A leucine in a β-strand of the target, a 2OG-Fe(II) oxygenase from Streptomycetaceae, played a double role at the binding site: its backbone paired with a strand of the 69-residue starting minibinder, while its side chain met the binder's hydrophobic residues. All structures and binding effects described here were computed, not measured.

Target sequence: MAPVRGHFEIAPKRIPSQPAVVYRYGPGVGFVAHHDEVTDIERERAQTNGQPVVGGDLTLVVWLNTPDSYGGGELFFENPAQEIKPPCGTLVAFPATRDHIHGVRPITRGERVTLVVRVDAECL

Starting binder sequence: QKSSFILIENLNKMNKKEFEKVILKFFRKVFKKGKRAEKRMKKIIKKIFKIFKKAKKLVKKGKDFVFYI

A model of the two together, with the target as the first chain:
């Protein structure tokens, strides 16, 4: 759905967990190694508090500016070890599981801009 | 090595239907869900492609925003 008029126009059985957010990382900003898996307890707590469930089953990252726009900022995975700092318009998708530990190396200059979508297959 | 599935694609080199096909193939590989889940995922994939196009414009304007799917 295009940008939703009002946050509560849709009344699903579960609060949707798929906001598409643009992240702007400036110098000094990174993201330490983590996984995106959401536990049943975390999911229930967010629903109880009227908050969107963040994370889920699939994470998609799309680069919105070029790698020459920033220093550092590589998306890294631990298993297998690899780093990704790709052209604007690249999509990376991976399961949101404990096996997909990833992070973002700190920005050293400029600004890294990505679009992140987290899809909960239960809300599918 | 159990589960190092990642997908890497260039959205500038594909149209909406190609994007849909690639992501659905990846979704099937990872999740083994039924046709109902695939139909719902297809709707989300179409929205993601539209959001990508819109987000590129908004980034040029220096704005932060959230889209709900």
């Amino acid at each position: 759905m295009a940008p939703v008029r009002g946050h509560f126009e849709i009344a699903p059985k579960r609060i949707p967990s798929q906001p598409a957010v643009v992240y702007r990382y400036g110098p000094g900003v990174g993201f330490v190694a983590h996984h995106d898996e959401v536990t049943d307890i975390e999911r229930e707590r967010a629903q109880t508090n009227g908050q969107p469930v963040v994370g889920g089953d699939l994470t998609l990252v799309v680069w919105l500016n070029t790698p020459d726009s920033y220093g550092g900022g590589e998306l890294f995975f631990e298993n297998p070890a690899q780093e990704i700092k790709p052209p604007c318009g690249t999509l990376v998708a991976f399961p949101a599981t404990r096996d997909h530990i990833h992070g973002v190396r700190p920005i050293t200059r400029g600004e890294r801009v990505t679009l992140v979508v987290r899809v909960d297959a239960e809300c599918l | 090595q159990k589960s190092s599935f990642i997908l890497i694609e260039n959205l500038n080199k594909m149209n909406k239907k190609e994007f849909e096909k690639v992501i659905l193939k990846f979704f099937r590989k990872v999740f083994k869900k039924g046709k109902r889940a695939e139909k719902r995922m297809k709707k989300i994939i179409k929205k993601i492609f539209k959001i990508f196009k819109k987000a590129k414009k908004l980034v040029k304007k220096g704005k932060d925003f959230v889209f709900y799917i």

That leucine was target L91. The binder's first strand paired with target L91 and A93, its second with target A20, and its two helices covered a largely nonpolar surface. Each round made three substitutions in the current lead, initially the starting design, so their individual effects could only be inferred.

## Round 1

The binder received S to Y at position 3, S to L at position 4 and I to W at position 8. S3 had grazed target H100, S4 had met target N79 and P80, and I8 had rested on target V92. The variant scored far below the current lead. Y3 found no lasting partner, L4 traded a hydrogen bond to target N79 for packing, and W8 spread across target I84, P86, T90 and V92. The broader contact did not help, perhaps because so much bulk strained the strand pairing.

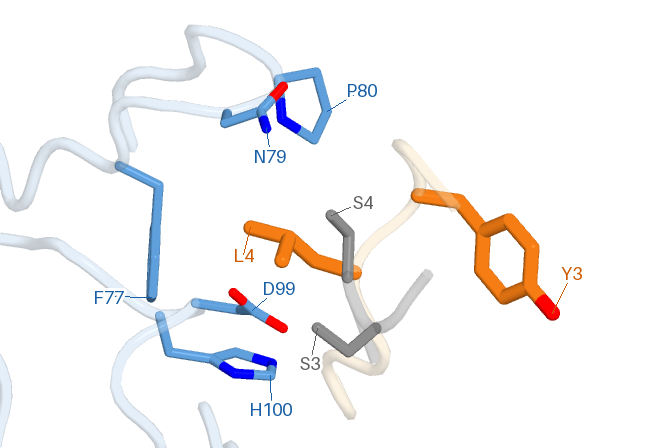
Binder positions 3 (S to Y) and 4 (S to L) near target N79, P80 and H100, with old side chains gray, new ones orange and target residues blue. These views use one predicted model apiece and draw its polar contacts as dashes; a bond that most other predictions lack is treated as absent in the text.

## Round 2

This round combined F to Y at position 26, K to R at position 54 and F to L at position 67. F26 had lain against target L58, A93 and F94, K54 had no regular partner, and F67 had paired with the backbone of target A20. The set was predicted to be neutral and was not kept. Y26 still reached target L58 and A93, R54 remained free, and L67 met target V22 and L115. Retaining a ring at position 26 probably preserved most of its packing.

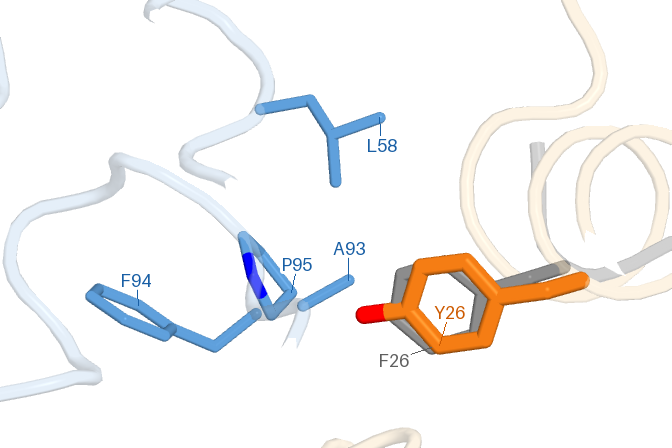
F to Y at binder position 26, beside target L58, A93 and F94.

## Round 3

The substitutions were Q to L at position 1, L to N at position 58 and K to Q at position 63. Q1 had hydrogen-bonded to target N79, binder L58 had made no persistent contact, and the K63 backbone had bonded to target R24. The variant ranked level with the current lead, which stayed. L1 lost its bond, apparently a dispensable one, and N58 only brushed target R24. Q63 kept the backbone bond, which needs no particular side chain.

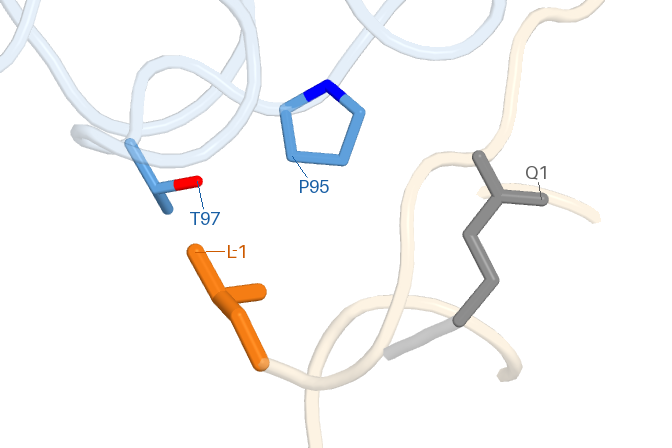
Q to L at binder position 1 near target P95 and T97, with the old binder laid onto the new pose.

## Round 4

Next came Q to K at position 1, I to F at position 6 and F to D at position 26. Q1 had bonded to target N79, I6 had touched target F77, and F26 had covered target L58, A93 and F94. The combination was predicted to be deleterious. K1 made only glancing contacts and D26 left the interface, while F6 took up the patch vacated by F26. A carboxylate suits that nonpolar surface poorly, and the substitute ring seemingly could not compensate.

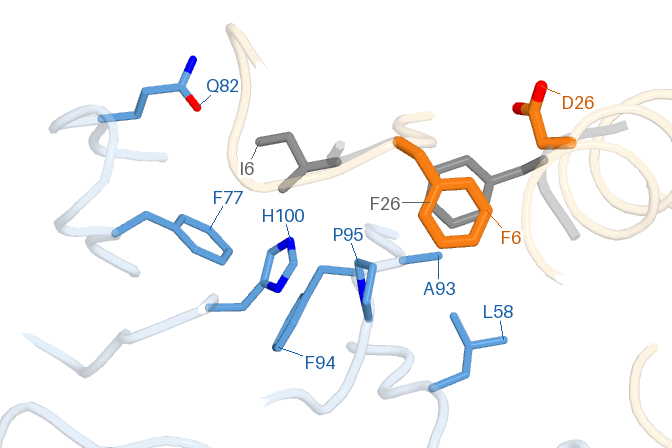
Binder positions 6 (I to F) and 26 (F to D), around target L58, F77, A93 and F94.

## Round 5

L to Y at position 7 was joined by F to A at position 19 and F to L at position 26. L7 had lain on target A93, F19 on target L91, and F26 on target L58, A93 and F94. This design ranked lower than the current lead. Y7 kept the backbone pairing without the side-chain packing, A19 fell short of the target, and L26 missed target F94. Thinner hydrophobic cover over the target strand was the likely cost.

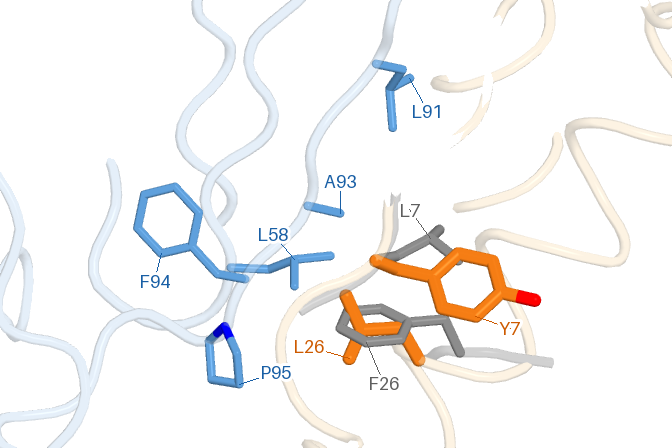
Binder positions 7 (L to Y) and 26 (F to L), with target L58, L91, A93 and F94.

## Round 6

The binder took L to E at position 7, F to N at position 31 and K to A at position 56. L7 had contacted target A93, F31 had sat against target D57 and L58, and K56 had skimmed target L64. The predicted effect was strongly deleterious. E7 retained only its backbone bond, N31 hardly reached target D57, and A56 stayed marginal. Polar groups at two formerly hydrophobic contacts probably explained the drop.

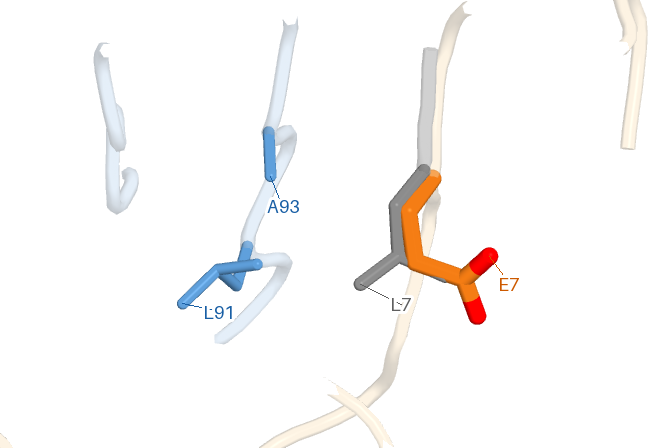
L to E at binder position 7, beside target L91 and A93.

## Round 7

This variant carried F to M at position 5, L to N at position 11 and F to Y at position 67. F5 and F67 had formed backbone bonds to target H100 and A20, respectively, and L11 had nestled against target V62 and L91. It ranked far lower than the current lead. M5 and Y67 made only faint contacts. N11 hydrogen-bonded to target G89 but abandoned the nonpolar packing, plausibly the costliest loss, since an amide covers valine and leucine poorly.

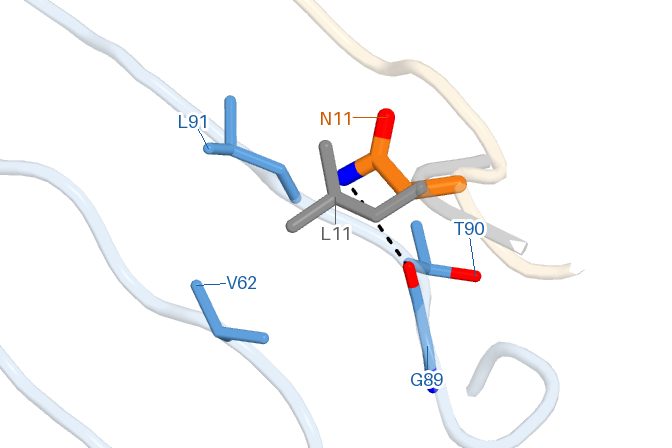
L to N at binder position 11, near target V62, G89 and L91.

## Round 8

Aromatic residues were introduced through I to Y at position 6, Y to W at position 68 and I to F at position 69. I6 had touched target F77, Y68 had rested on target P19, and I69 had grazed target Q18, A20 and V117. The score was essentially unchanged, and the current lead stood. Y6 bonded to target Q82 and met target I84, V92 and F94, W68 moved to target S17, and F69 lay on target Q18 and V117. These positions appeared to have room for large rings without profiting from them.

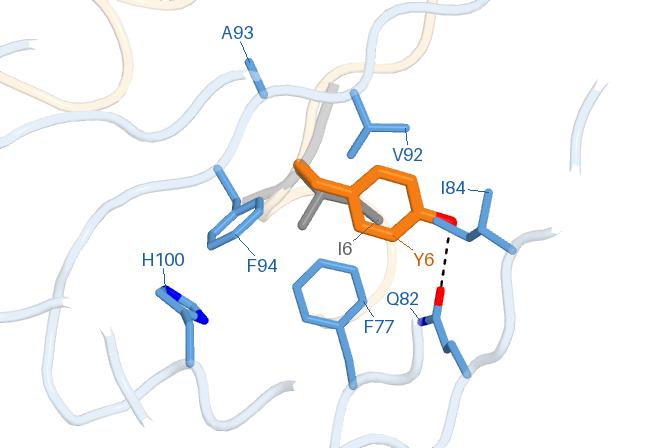
I to Y at binder position 6, among target F77, Q82, I84, V92 and F94.

## Round 9

The round brought L to E at position 11, F to S at position 26 and A to S at position 55. L11 had covered target V62 and L91, F26 the patch around target A93, and A55 target L64. The design scored far below the current lead. Its placement on the target was too uncertain for contacts to be read. Making three separate nonpolar contacts polar may have left too little to anchor it.

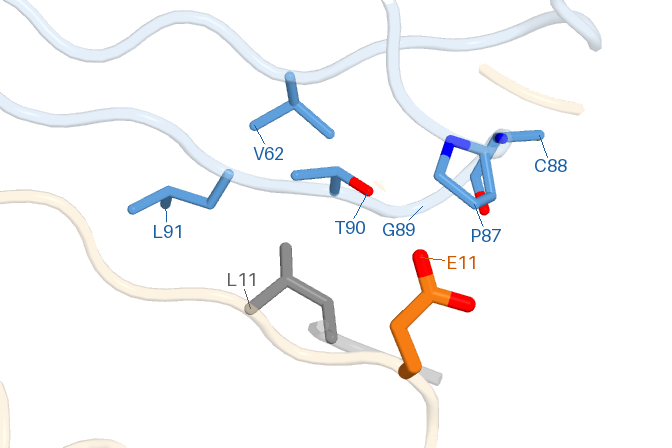
L to E at binder position 11 near target V62 and L91, with the variant laid onto the earlier design's pose.

## Round 10

Here the substitutions were N to H at position 10, K to H at position 47 and K to P at position 54. N10 had lightly touched target G89 and T90, and neither lysine had a stable partner. Together they were predicted to be deleterious. H10 gained a hydrogen bond and packing with target T90, while H47 and P54 stayed off the interface. Arginine had been tolerated at position 54, so proline may have distorted the second helix.

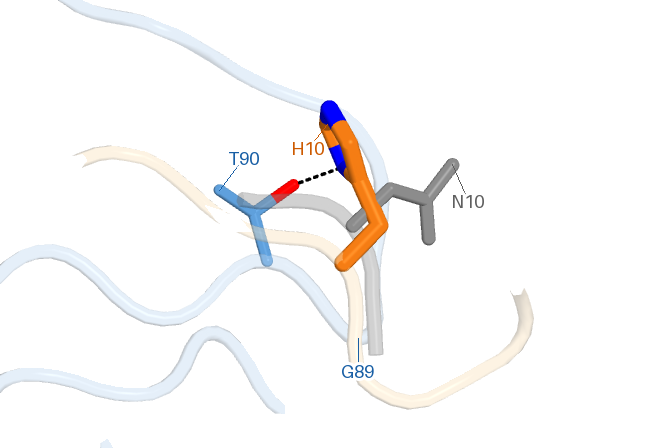
N to H at binder position 10, beside target G89 and T90.

## Round 11

I to V at position 8 accompanied A to D at position 55 and I to T at position 69. I8 had rested on target V92, A55 had met target L64, and I69 had been only loosely engaged. The current lead scored above this variant. V8 still reached target V92, but D55 and T69 held no contacts. Placing a charge opposite target L64 was a plausible cause.

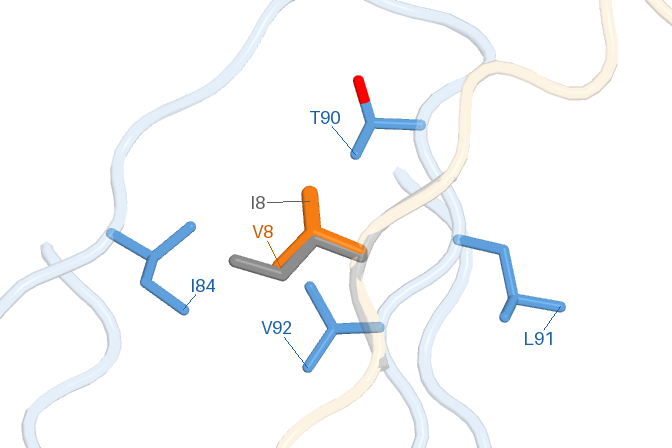
I to V at binder position 8, near target I84 and V92.

## Round 12

The binder received I to L at position 6, L to V at position 11 and K to F at position 56. I6 had touched target F77, L11 had met target V62, G89 and L91, and K56 had skimmed target L64. The set was predicted to be beneficial, and all three substitutions entered the current lead. L6 added target F94, V11 kept target G89 and L91, and F56 settled against target L64 and C88. Binder F5 also now lay against target F77, P80 and H100. The gain probably came from extending nonpolar cover while keeping position 11 hydrophobic.

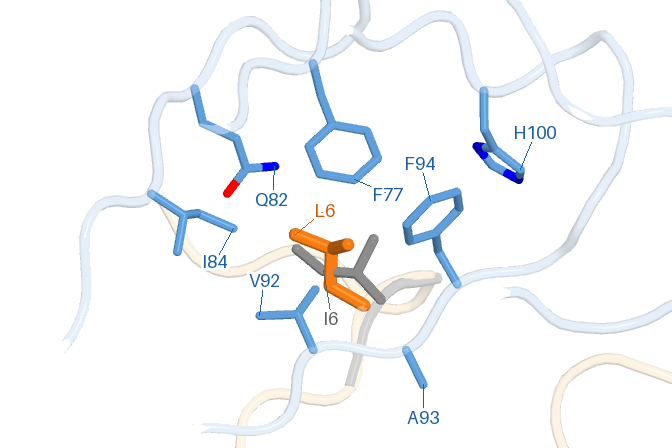
I to L at binder position 6, near target F77 and F94.

## Round 13

The new lead was given K to N at position 2, E to K at position 9 and F to I at position 52. K2 had no regular partner, E9 had paired with the backbone of target L91, and F52 now only brushed target L115. The variant ranked higher and became the current lead, with all three carried forward. N2 grazed target Q82, K9 kept the pairing, and I52 fitted against target V62 and L115. The smaller side chain may have sat better beside binder F56, although the contacts did not reveal any role for the charge reversal.

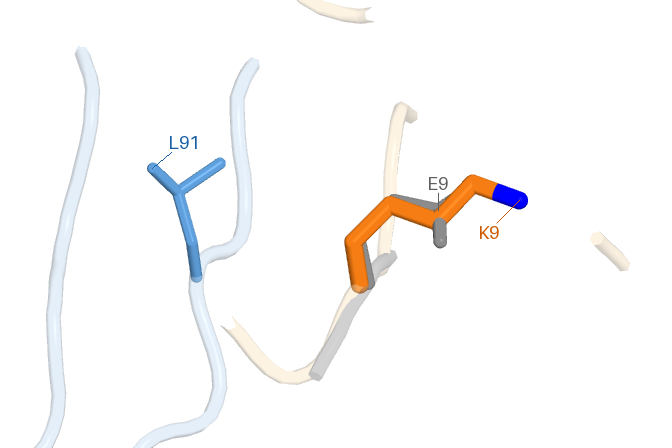
E to K at binder position 9, opposite target L91.

## Round 14

This round combined I to V at position 23, F to Y at position 27 and A to I at position 37. I23 had contacted target L91, F27 had lain on target L58 and V119, and A37 had just reached target L124. The predicted effect was neutral, so none was retained. Y27 hydrogen-bonded to target D57, I37 met target E122, and binder K33 formed salt bridges with both. These gains may have been offset as V23 and binder F19 drew away from target L91.

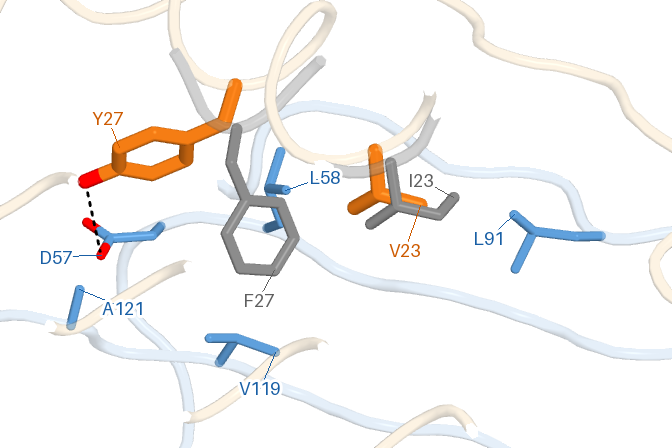
Binder positions 23 (I to V) and 27 (F to Y), with target D57, L58, L91 and V119.

## Round 15

The substitutions were F to M at position 5, I to T at position 44 and I to V at position 69. F5 had rested among target F77, F94, P95 and H100, I44 had touched target L124, and I69 had paired with the backbone of target Q18. The variant scored about the same as the current lead and was set aside. M5 retained only target P95, while T44 and V69 kept their partners. Methionine thus appeared tolerable at position 5, making it an unlikely main cause of the drop in round 7.

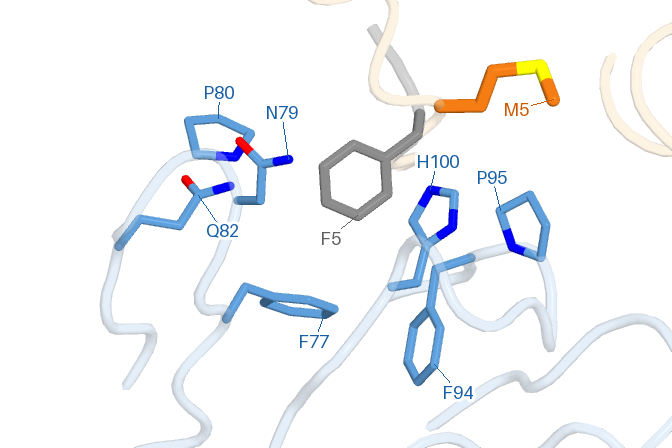
F to M at binder position 5, among target F77, F94, P95 and H100.

## Round 16

F to M at position 27 came with R to L at position 40 and I to F at position 48. F27 had covered target L58 and V119, R40 had met target L124 and bonded to the backbone of target C123, and I48 had touched target V117. The result ranked lower than the current lead. M27 kept only target L58, L40 lost the hydrogen bond, and F48 spread over target L60, V117 and V119. The lost ring and bond, or crowding by F48, could have outweighed the added contact.

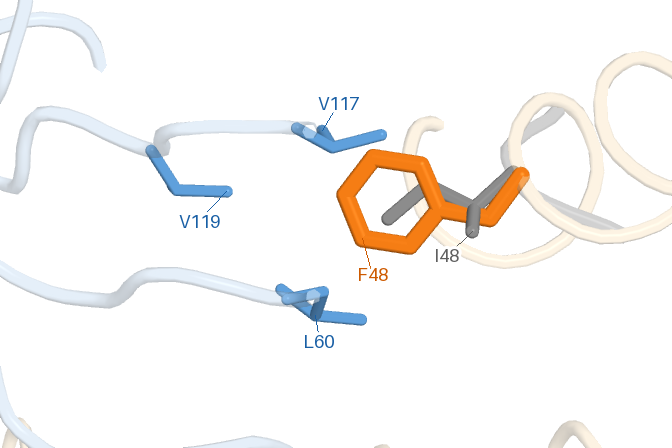
I to F at binder position 48, near target L60, V117 and V119.

## Round 17

The binder took F to S at position 5, F to K at position 56 and V to M at position 59. F5 had sat among target F77, F94, P95 and H100, F56 had covered target V62, L64, C88 and G89, and V59 had met target L64 and V113. The combination was predicted to be deleterious. The pose shifted, and S5 and K56 made only fleeting contacts, although M59 kept its partners. Removing both rings probably loosened the interface, consistent with a contribution from F56 in round 12.

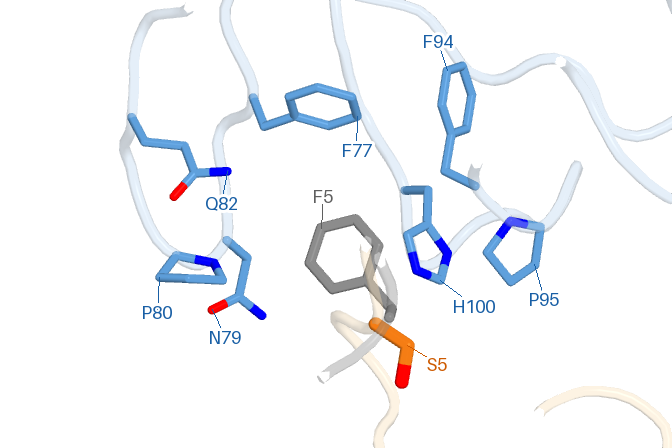
F to S at binder position 5, near target F77, F94, P95 and H100.

## Overall result

The best design was that of round 13, carrying binder N2, L6, K9, V11, I52 and F56. It ranked far higher than the starting design, with a confidently predicted interface.

Final binder sequence: QNSSFLLIKNVNKMNKKEFEKVILKFFRKVFKKGKRAEKRMKKIIKKIFKIIKKAFKLVKKGKDFVFYI

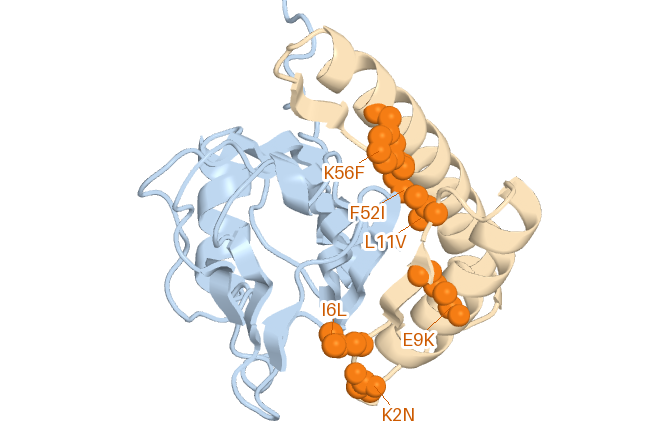
The final complex, with the target pale blue, the binder pale orange and side chains that differ from the start as orange spheres.

## What the target favored

The predictions favored a binder that paired its backbone with target G89, L91 and A93 on one side and target Q18 and A20 on the other, with hydrophobic side chains covering the surface between. Along and around the first strand, they favored a sizeable nonpolar residue at binder position 5, leucine at 6 and 7, isoleucine at 8 and an aliphatic residue at 11. In the first helix, binder F19 and I23 covered target L91, and aromatic rings at 26, 27 and 31 suited the surface around target L58. In the second, binder I52, A55 and F56 suited the patch formed by target V62, L64 and L115. Polar contacts, such as binder R40 with target C123 and binder D64 with target R24, complemented this packing.

Although no substitution was tested alone, the predictions argued against charged or small polar residues at binder positions 7, 11, 26, 31 and 55, and against proline within the second helix. Larger side chains and extra hydrogen bonds did not reliably help, and the higher-ranking designs kept the hydrophobic surface covered.